The target is an acyl carrier protein from Actinomycetes, possibly a single domain of it: MASIPQLGALEIAPLARDAWTEVLGHDRFTDQDFFFSVGGNSLAAIRLMRLLGGQLGVRLPVRMLFEQQSVELLAETAAAHLRELAVEDGAEPSQVQEEQAR

The starting binder is an antibody Fv, numbered sequentially along each chain: VH: QVQLVQSGAEVKKPGASVKVSCRASGYSIKEDETSWVRQAPGQGLEWMGWILAEYKVSDYSQKLQGRVTMTTDTSTNTVYMELRTLQSDDTAVYYCARLLDGVSTPSSPDDMDVWGQGTTVTVSS VL: DVVMTQSPLSLPVTLGQPASISCRSSQSMKNIYSNRQFNWFQQGPGQSPRRLIYKLSKRDSGVPDRFSGSGSGTDFTLKISRVEAEDVGVYYCMQEWALTLTFGGGTKVEIK

The site on the target runs from Ile46 and Arg50, through a loop containing Arg59, to a helix bearing Arg63, Phe66 and Glu67. It also takes in the N-terminal loop and the stretch around Leu85, which leads into an acidic tail. All structures and binding effects described here are computed predictions, and none has been measured.

## Round 1: Light-chain CDR1

What happens with light-chain histidine in place of Ser34, glutamine in place of Arg36 and tyrosine in place of Gln37?

Result: Predicted affinity decreases, so the starting sequence remains the working design. The original residues hydrogen-bond to the target backbone at Gly57, Arg59, Leu85 and Ala86, and the arginine pairs with target Asp89. Disturbing that network may be the cost, but the variant cannot be placed reliably.

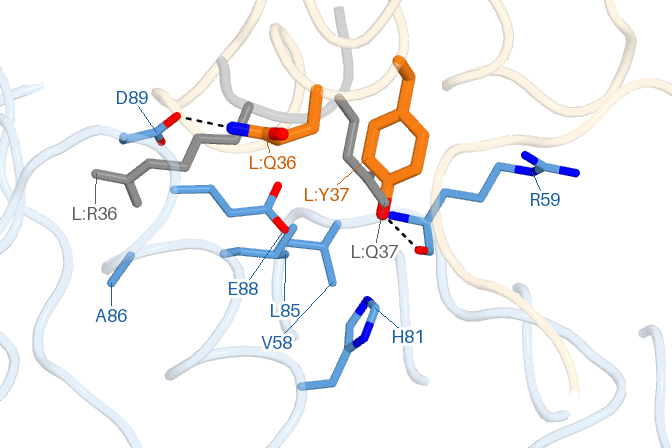
Light-chain Tyr37 and Gln36 near target Arg59, Leu85 and Asp89, with old side chains gray, new ones orange and target residues blue. Only one of the repeated predictions is pictured each time, with dashes for its possible hydrogen bonds; the description keeps to bonds found in a majority of the models.

## Round 2: A different ring

How does heavy-chain histidine in place of Tyr55 fare?

Result: The change is expected to hurt. Tyrosine rests against target Phe66, and the smaller, more polar histidine probably suits that aromatic partner less well, although its placement is uncertain.

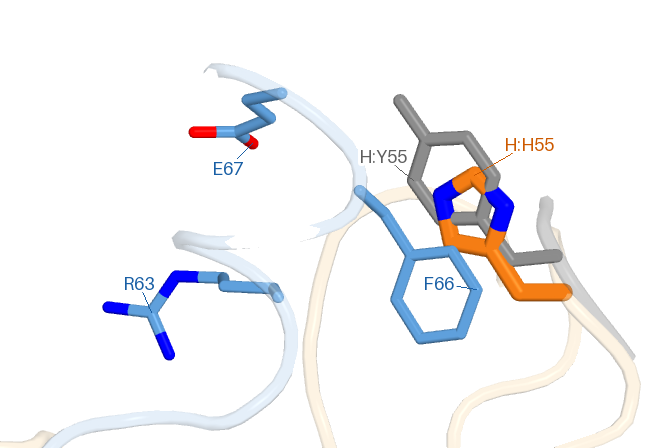
Heavy-chain histidine in place of Tyr55, beside target Arg63, Phe66 and Glu67.

## Round 3: Aromatics and arginines

What about heavy-chain arginine in place of Trp50, with light-chain arginine in place of Tyr54, tyrosine in place of Arg59 and valine in place of Trp97?

Result: The set is predicted to be neutral and is not kept. Heavy-chain position 50 gives up contact with target Val62 and brings a positive charge near target Arg47. The light-chain positions have little contact before or after. The binder sits differently, which may offset that unpromising trade.

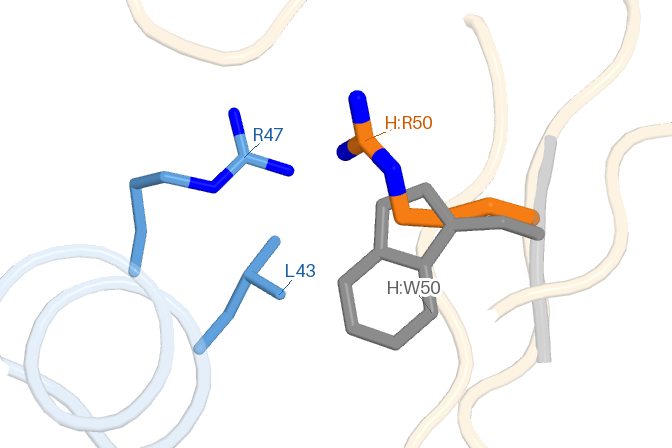
Heavy-chain arginine in place of Trp50 near target Leu43 and Arg47, with the old binder overlaid on the new pose.

## Round 4: Two tyrosines and a serine

What comes of heavy-chain asparagine in place of Tyr55 and arginine in place of Ser58, plus light-chain leucine in place of Tyr33?

Result: A large predicted loss. The serine only grazes the target, but heavy-chain Tyr55 meets target Phe66, and light-chain Tyr33 lies against target Val58, Leu82, Leu85 and Ala86. Removing both rings plausibly weakens two hydrophobic patches, though no dependable pose confirms it.

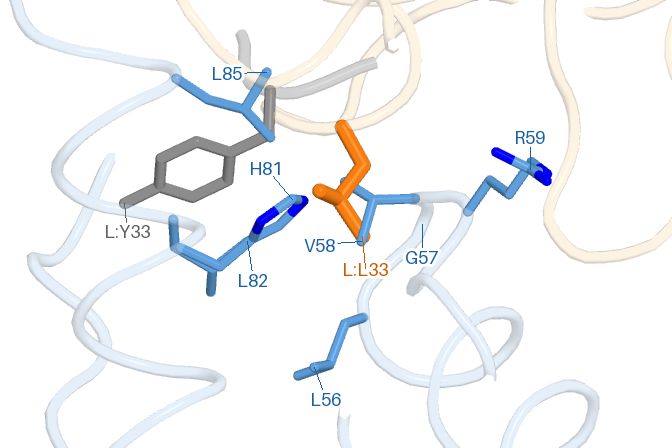
Light-chain leucine in place of Tyr33, overlaid on the earlier pose near target Val58, Leu82 and Leu85.

## Round 5: Charges and a hydroxyl

How does the light chain take glutamate in place of Ile32, phenylalanine in place of Tyr33 and lysine in place of Tyr54?

Result: The variant scores far below the working design, and its pose is unresolved. A charge replaces the side chain touching target Ile4, and the neighbouring ring loses its hydroxyl. Either could matter, as could the framework change, which has no steady contact to lose.

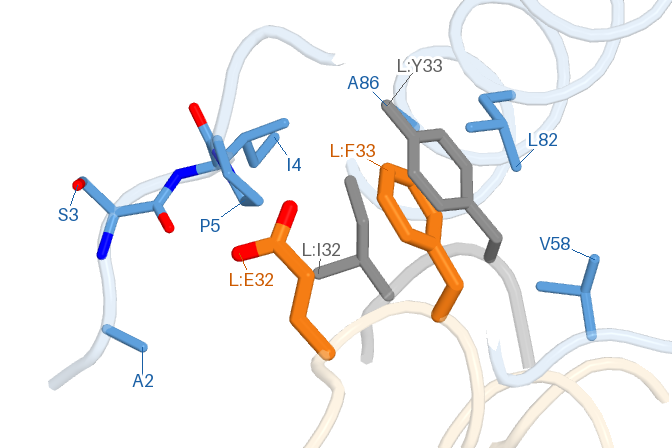
Light-chain Phe33 and Glu32 near target Ile4, Val58 and Leu82.

## Round 6: Smaller side chains

What follows from light-chain glycine in place of both Ser34 and Arg36, asparagine in place of Lys58 and leucine in place of Trp97?

Result: Predicted affinity is about unchanged, and the set is left behind. These positions lose hydrogen bonds to the target backbone at Gly57, Leu85, Ala86 and Glu88, plus the salt bridge to target Asp89. The binder adopts another pose, which may compensate.

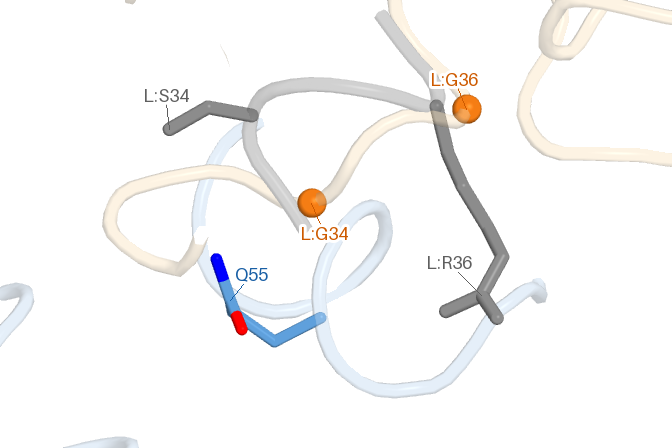
Light-chain Gly36 and Gly34 with target Gln55, the old binder overlaid on the new pose.

## Round 7: Trading ring sizes

What about heavy-chain tyrosine in place of Trp50 and serine in place of Asp59, with light-chain tryptophan in place of Tyr33 and alanine in place of Ser34?

Result: Predicted affinity decreases sharply. The original residues touch target Val62, Arg50, the Leu82 patch and Gly57, respectively. Serine cannot keep the salt bridge, and tryptophan may crowd the patch, but the new arrangement is uncertain and no single change can be blamed.

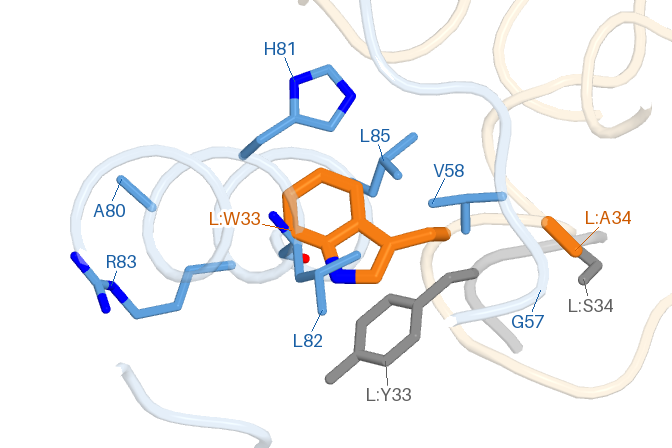
Light-chain Trp33 and Ala34, overlaid on the earlier pose near target Gly57, Leu82 and Leu85.

## Round 8: The CDR3 loops

What happens with heavy-chain asparagine in place of Asp110 and leucine in place of Asp111, plus light-chain serine in place of Thr100?

Result: A predicted gain, and all three changes enter the working design. None of these positions steadily touches the target before or after, so contacts do not explain it. Shedding two negative charges or reshaping a loop might contribute.

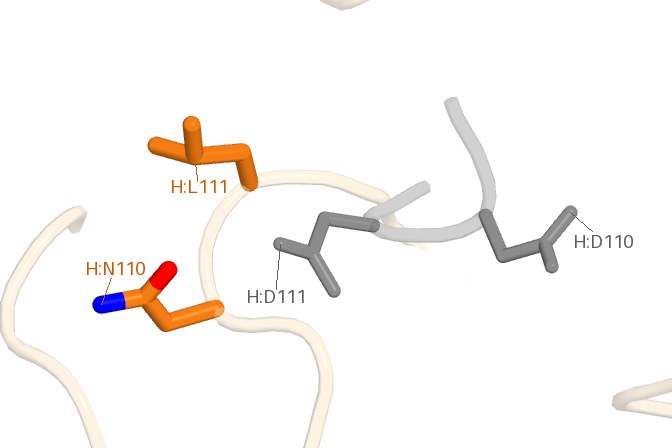
Heavy-chain Leu111 and Asn110, with the old binder overlaid on the new pose and no target residue close enough to draw.

## Round 9: A charge reversal

What does heavy-chain lysine in place of Glu54 do?

Result: Predicted affinity increases, and the lysine stays. Glutamate sits near the like charge of target Glu67, whereas lysine forms a salt bridge with it. Turning repulsion into attraction apparently outweighs the nearby positive charge of target Arg63 and some lost packing against that arginine and target Ile46.

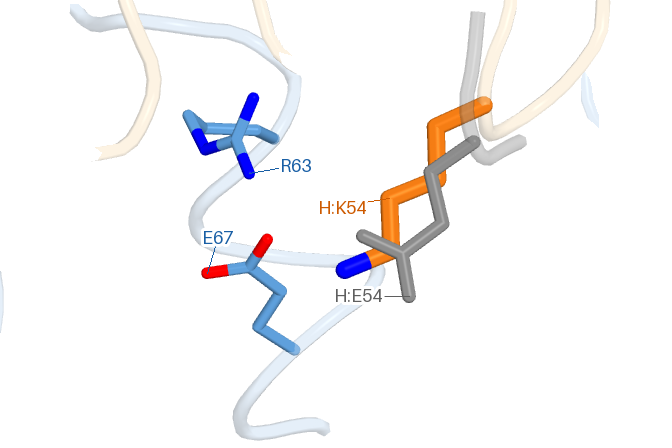
Heavy-chain lysine in place of Glu54, beside target Arg63 and Glu67.

## Round 10: One methyl group

Does light-chain glycine in place of Ala98 matter?

Result: It scores about level with the working design and is not adopted. Both residues merely brush target Arg59. Light-chain Ile32 also loses contact with target Ile4, at no evident cost.

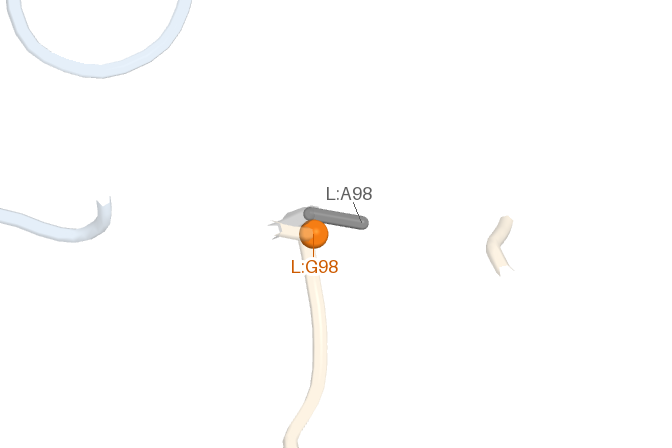
Light-chain glycine in place of Ala98, with no target residue close enough to draw.

## Round 11: Three loops at once

How about heavy-chain threonine in place of Tyr55 and valine in place of Thr105, with light-chain tyrosine in place of Arg36?

Result: The set is predicted to be strongly deleterious. Heavy-chain Tyr55 now both touches target Phe66 and hydrogen-bonds to target Glu67, a reach threonine probably lacks. Light-chain Arg36's contacts with target Leu85 and Val87 are also at stake, while heavy-chain Thr105 has no steady partner. The variant's position is unclear.

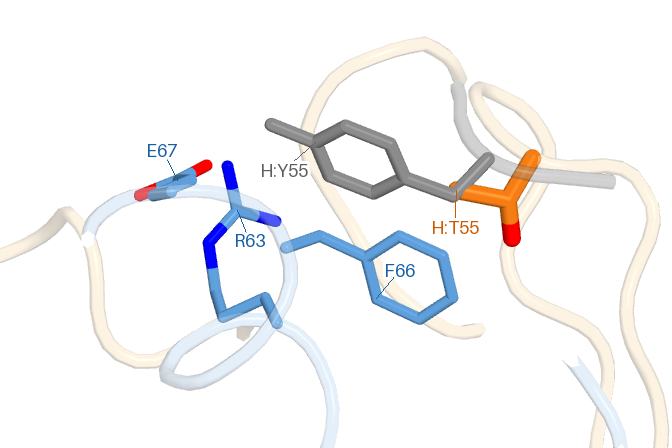
Heavy-chain threonine in place of Tyr55, overlaid on the earlier pose near target Arg63, Phe66 and Glu67.

## Round 12: Arginine in heavy-chain CDR3

What comes of heavy-chain arginine in place of Ser107?

Result: Predicted affinity holds steady, so serine remains. It skims target Glu84, but arginine finds no lasting partner. The pose shifts, adding some contacts elsewhere while breaking the salt bridge between heavy-chain Glu33 and target Arg59.

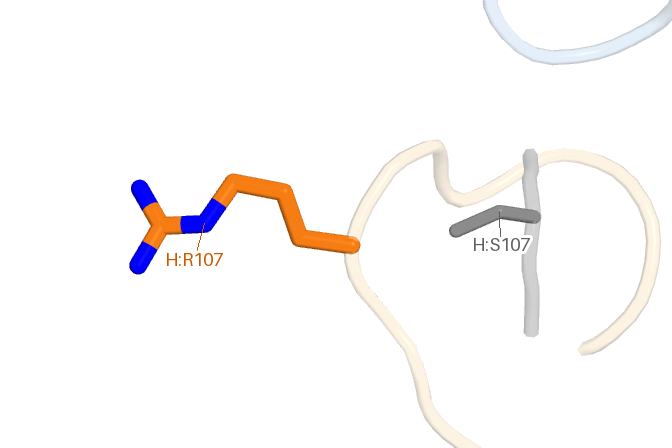
Heavy-chain arginine in place of Ser107, with the old binder overlaid on the new pose and no target residue within drawing range.

## Round 13: A light-chain pair

What happens with light-chain arginine in place of Lys58 and proline in place of Glu96?

Result: The pair is expected to help and is carried forward. Proline settles against target Arg59, which glutamate only grazed, while the new arginine stays marginal. As the pose shifts, heavy-chain Glu33 and Trp50 gain contacts with target Val62 and Ile46, respectively, and some light-chain contacts lapse. The benefit may lie in this overall reseating.

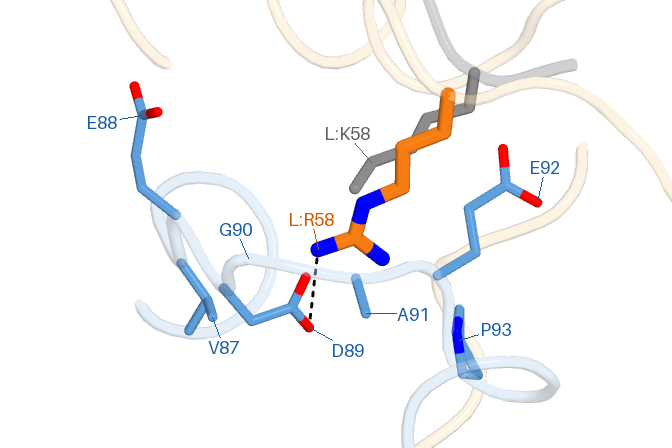
Light-chain arginine in place of Lys58, near target Val87, Glu88 and Asp89.

## Round 14: Near the acidic tail

What about heavy-chain threonine in place of Leu99 and tyrosine in place of Ser108, with light-chain methionine in place of Arg36 and tryptophan in place of Arg58?

Result: A predicted loss. Threonine drops leucine's contact with target Arg59, and tyrosine finds no partner. Methionine still touches target Leu85 but forfeits arginine's hydrogen bonds and its salt bridge to target Glu88. Tryptophan's new contact with target Asp89 seems not to compensate.

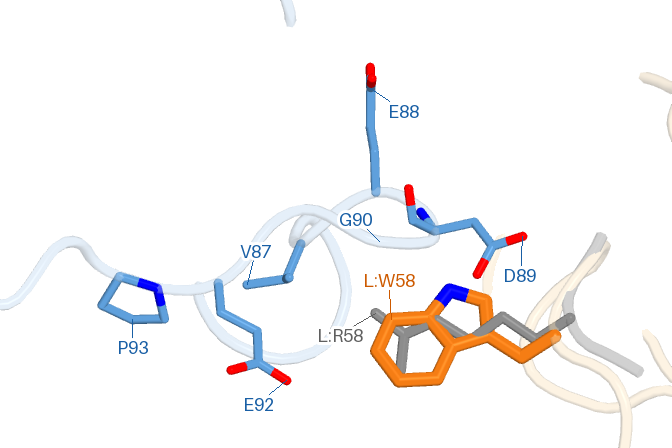
Light-chain tryptophan in place of Arg58, near target Val87, Glu88 and Asp89.

## Round 15: Leucine and glycine

How do light-chain leucine in place of Arg36 and glycine in place of Ala98 fare?

Result: They are predicted to be neutral, and neither is kept. Leucine preserves packing against target Leu85 and Ala86 without arginine's polar bonds, while glycine loosens contact with target Arg50. In the shifted pose, light-chain Lys55 hydrogen-bonds to the target backbone at Leu85, perhaps filling in.

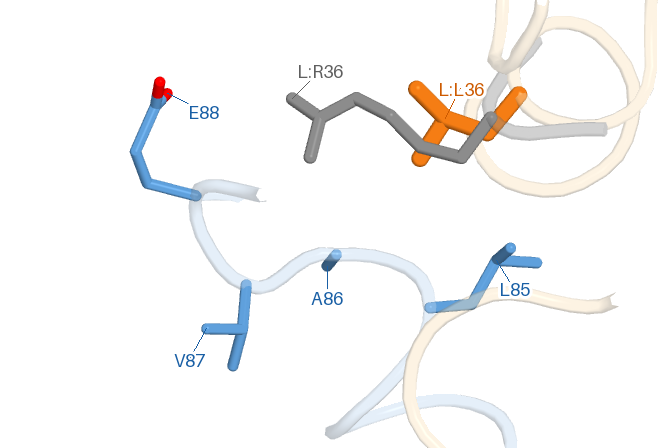
Light-chain leucine in place of Arg36, beside target Leu85, Ala86 and Glu88.

## Round 16: An acid and a ring

What follows from heavy-chain aspartate in place of Leu52, tyrosine in place of Ser107 and asparagine in place of Ser108, plus light-chain valine in place of Trp97?

Result: The variant scores above the working design and replaces it. Aspartate keeps leucine's contact with target Arg63 and adds a salt bridge. Where serine had no steady partner, tyrosine spreads across target Arg63, Met64, Glu67 and Thr77. It also hydrogen-bonds to target Glu67 and, through its own backbone, to target His81.

The other two new residues make no lasting contact. Aspartate and tyrosine are thus the likeliest contributors, despite lost contacts with target Val62 and Ile46, but neither is tested alone.

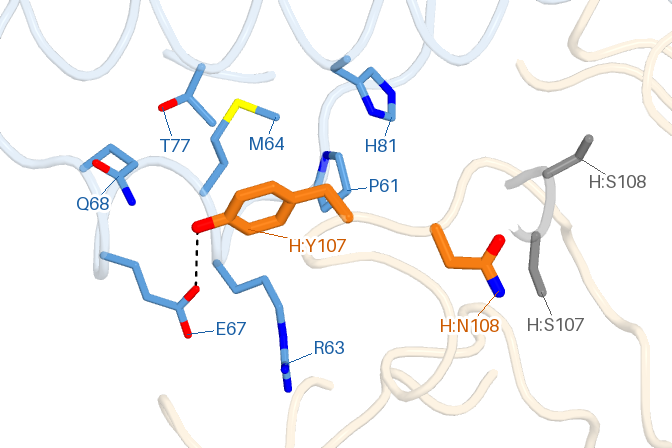
Heavy-chain Tyr107 and Asn108 near target Arg63, Met64, Glu67 and His81, with the old binder overlaid on the new pose.

## Round 17: Similar side chains

What about heavy-chain asparagine in place of Asp52 and valine in place of Leu100, with light-chain methionine in place of Leu99?

Result: Predicted affinity decreases. Uncharged asparagine loses the salt bridge to target Arg63, and the shorter valine no longer reaches target Pro61. Methionine keeps target Arg50 and gains Met49, but gives up the target's Ile46, Val62 and Arg59. Any of these losses could contribute.

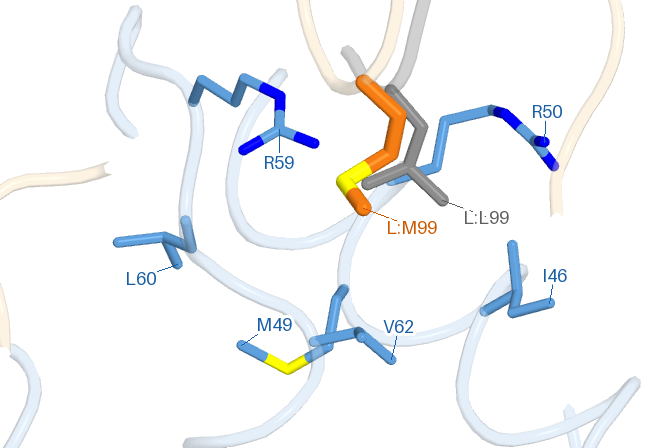
Light-chain methionine in place of Leu99, among target Ile46, Met49, Arg50 and Val62.

## Round 18: From acid to aromatic

What does heavy-chain phenylalanine in place of Asp59 do?

Result: The change is predicted to be neutral, so aspartate stays. A salt bridge with target Arg50 gives way to hydrophobic contact with target Ile46, apparently an even trade.

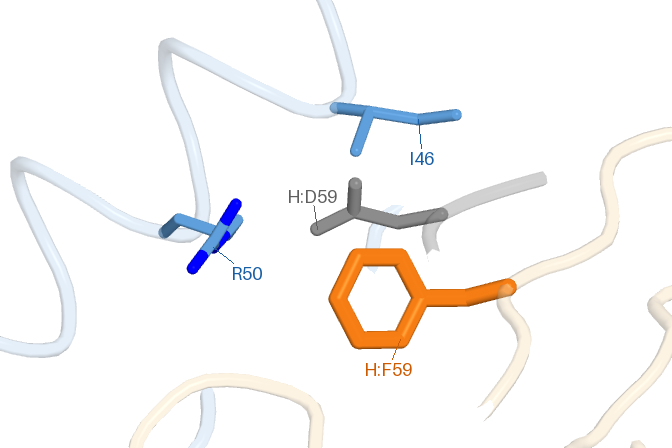
Heavy-chain phenylalanine in place of Asp59, beside target Ile46 and Arg50.

## What this target wants

The best design combines rounds 8, 9, 13 and 16 and scores far above the start, with a confidently predicted interface: VH: QVQLVQSGAEVKKPGASVKVSCRASGYSIKEDETSWVRQAPGQGLEWMGWIDAKYKVSDYSQKLQGRVTMTTDTSTNTVYMELRTLQSDDTAVYYCARLLDGVSTPYNPNLMDVWGQGTTVTVSS VL: DVVMTQSPLSLPVTLGQPASISCRSSQSMKNIYSNRQFNWFQQGPGQSPRRLIYKLSRRDSGVPDRFSGSGSGTDFTLKISRVEAEDVGVYYCMQPVALSLTFGGGTKVEIK

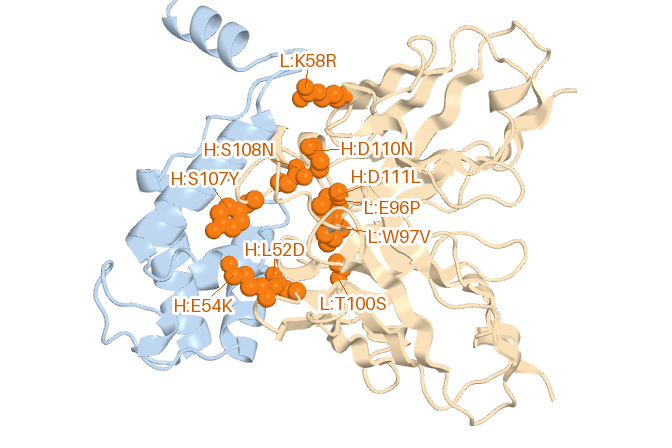
The final complex, with the target pale blue, the binder pale orange and side chains that differ from the start as orange spheres.

Around target Arg63 and Glu67, the predictions favor complementary charges and broad aromatic contact: heavy-chain Asp52 and Lys54 for salt bridges, and heavy-chain Tyr55 and Tyr107 for packing and hydrogen bonds. Target Arg59 is met by an acid, heavy-chain Glu33, and by nonpolar heavy-chain Leu99 and light-chain Pro96.

Hydrophobic side chains suit much of the rest. Heavy-chain Leu100 covers target Pro61, light-chain Leu99 meets target Ile46 and Val62, and light-chain Tyr33 lies on target Leu82 and Leu85. Nearby, polar light-chain Asn31, Ser34 and Gln37 hold the target backbone.

The predictions argue against an acid facing target Glu67 and against replacing heavy-chain Tyr55. Every variant lacking light-chain Tyr33 also scores far lower, though each carries other changes. There is more latitude at heavy-chain Asp59, where phenylalanine is predicted to be neutral, and at light-chain Arg36, where some combinations are tolerated.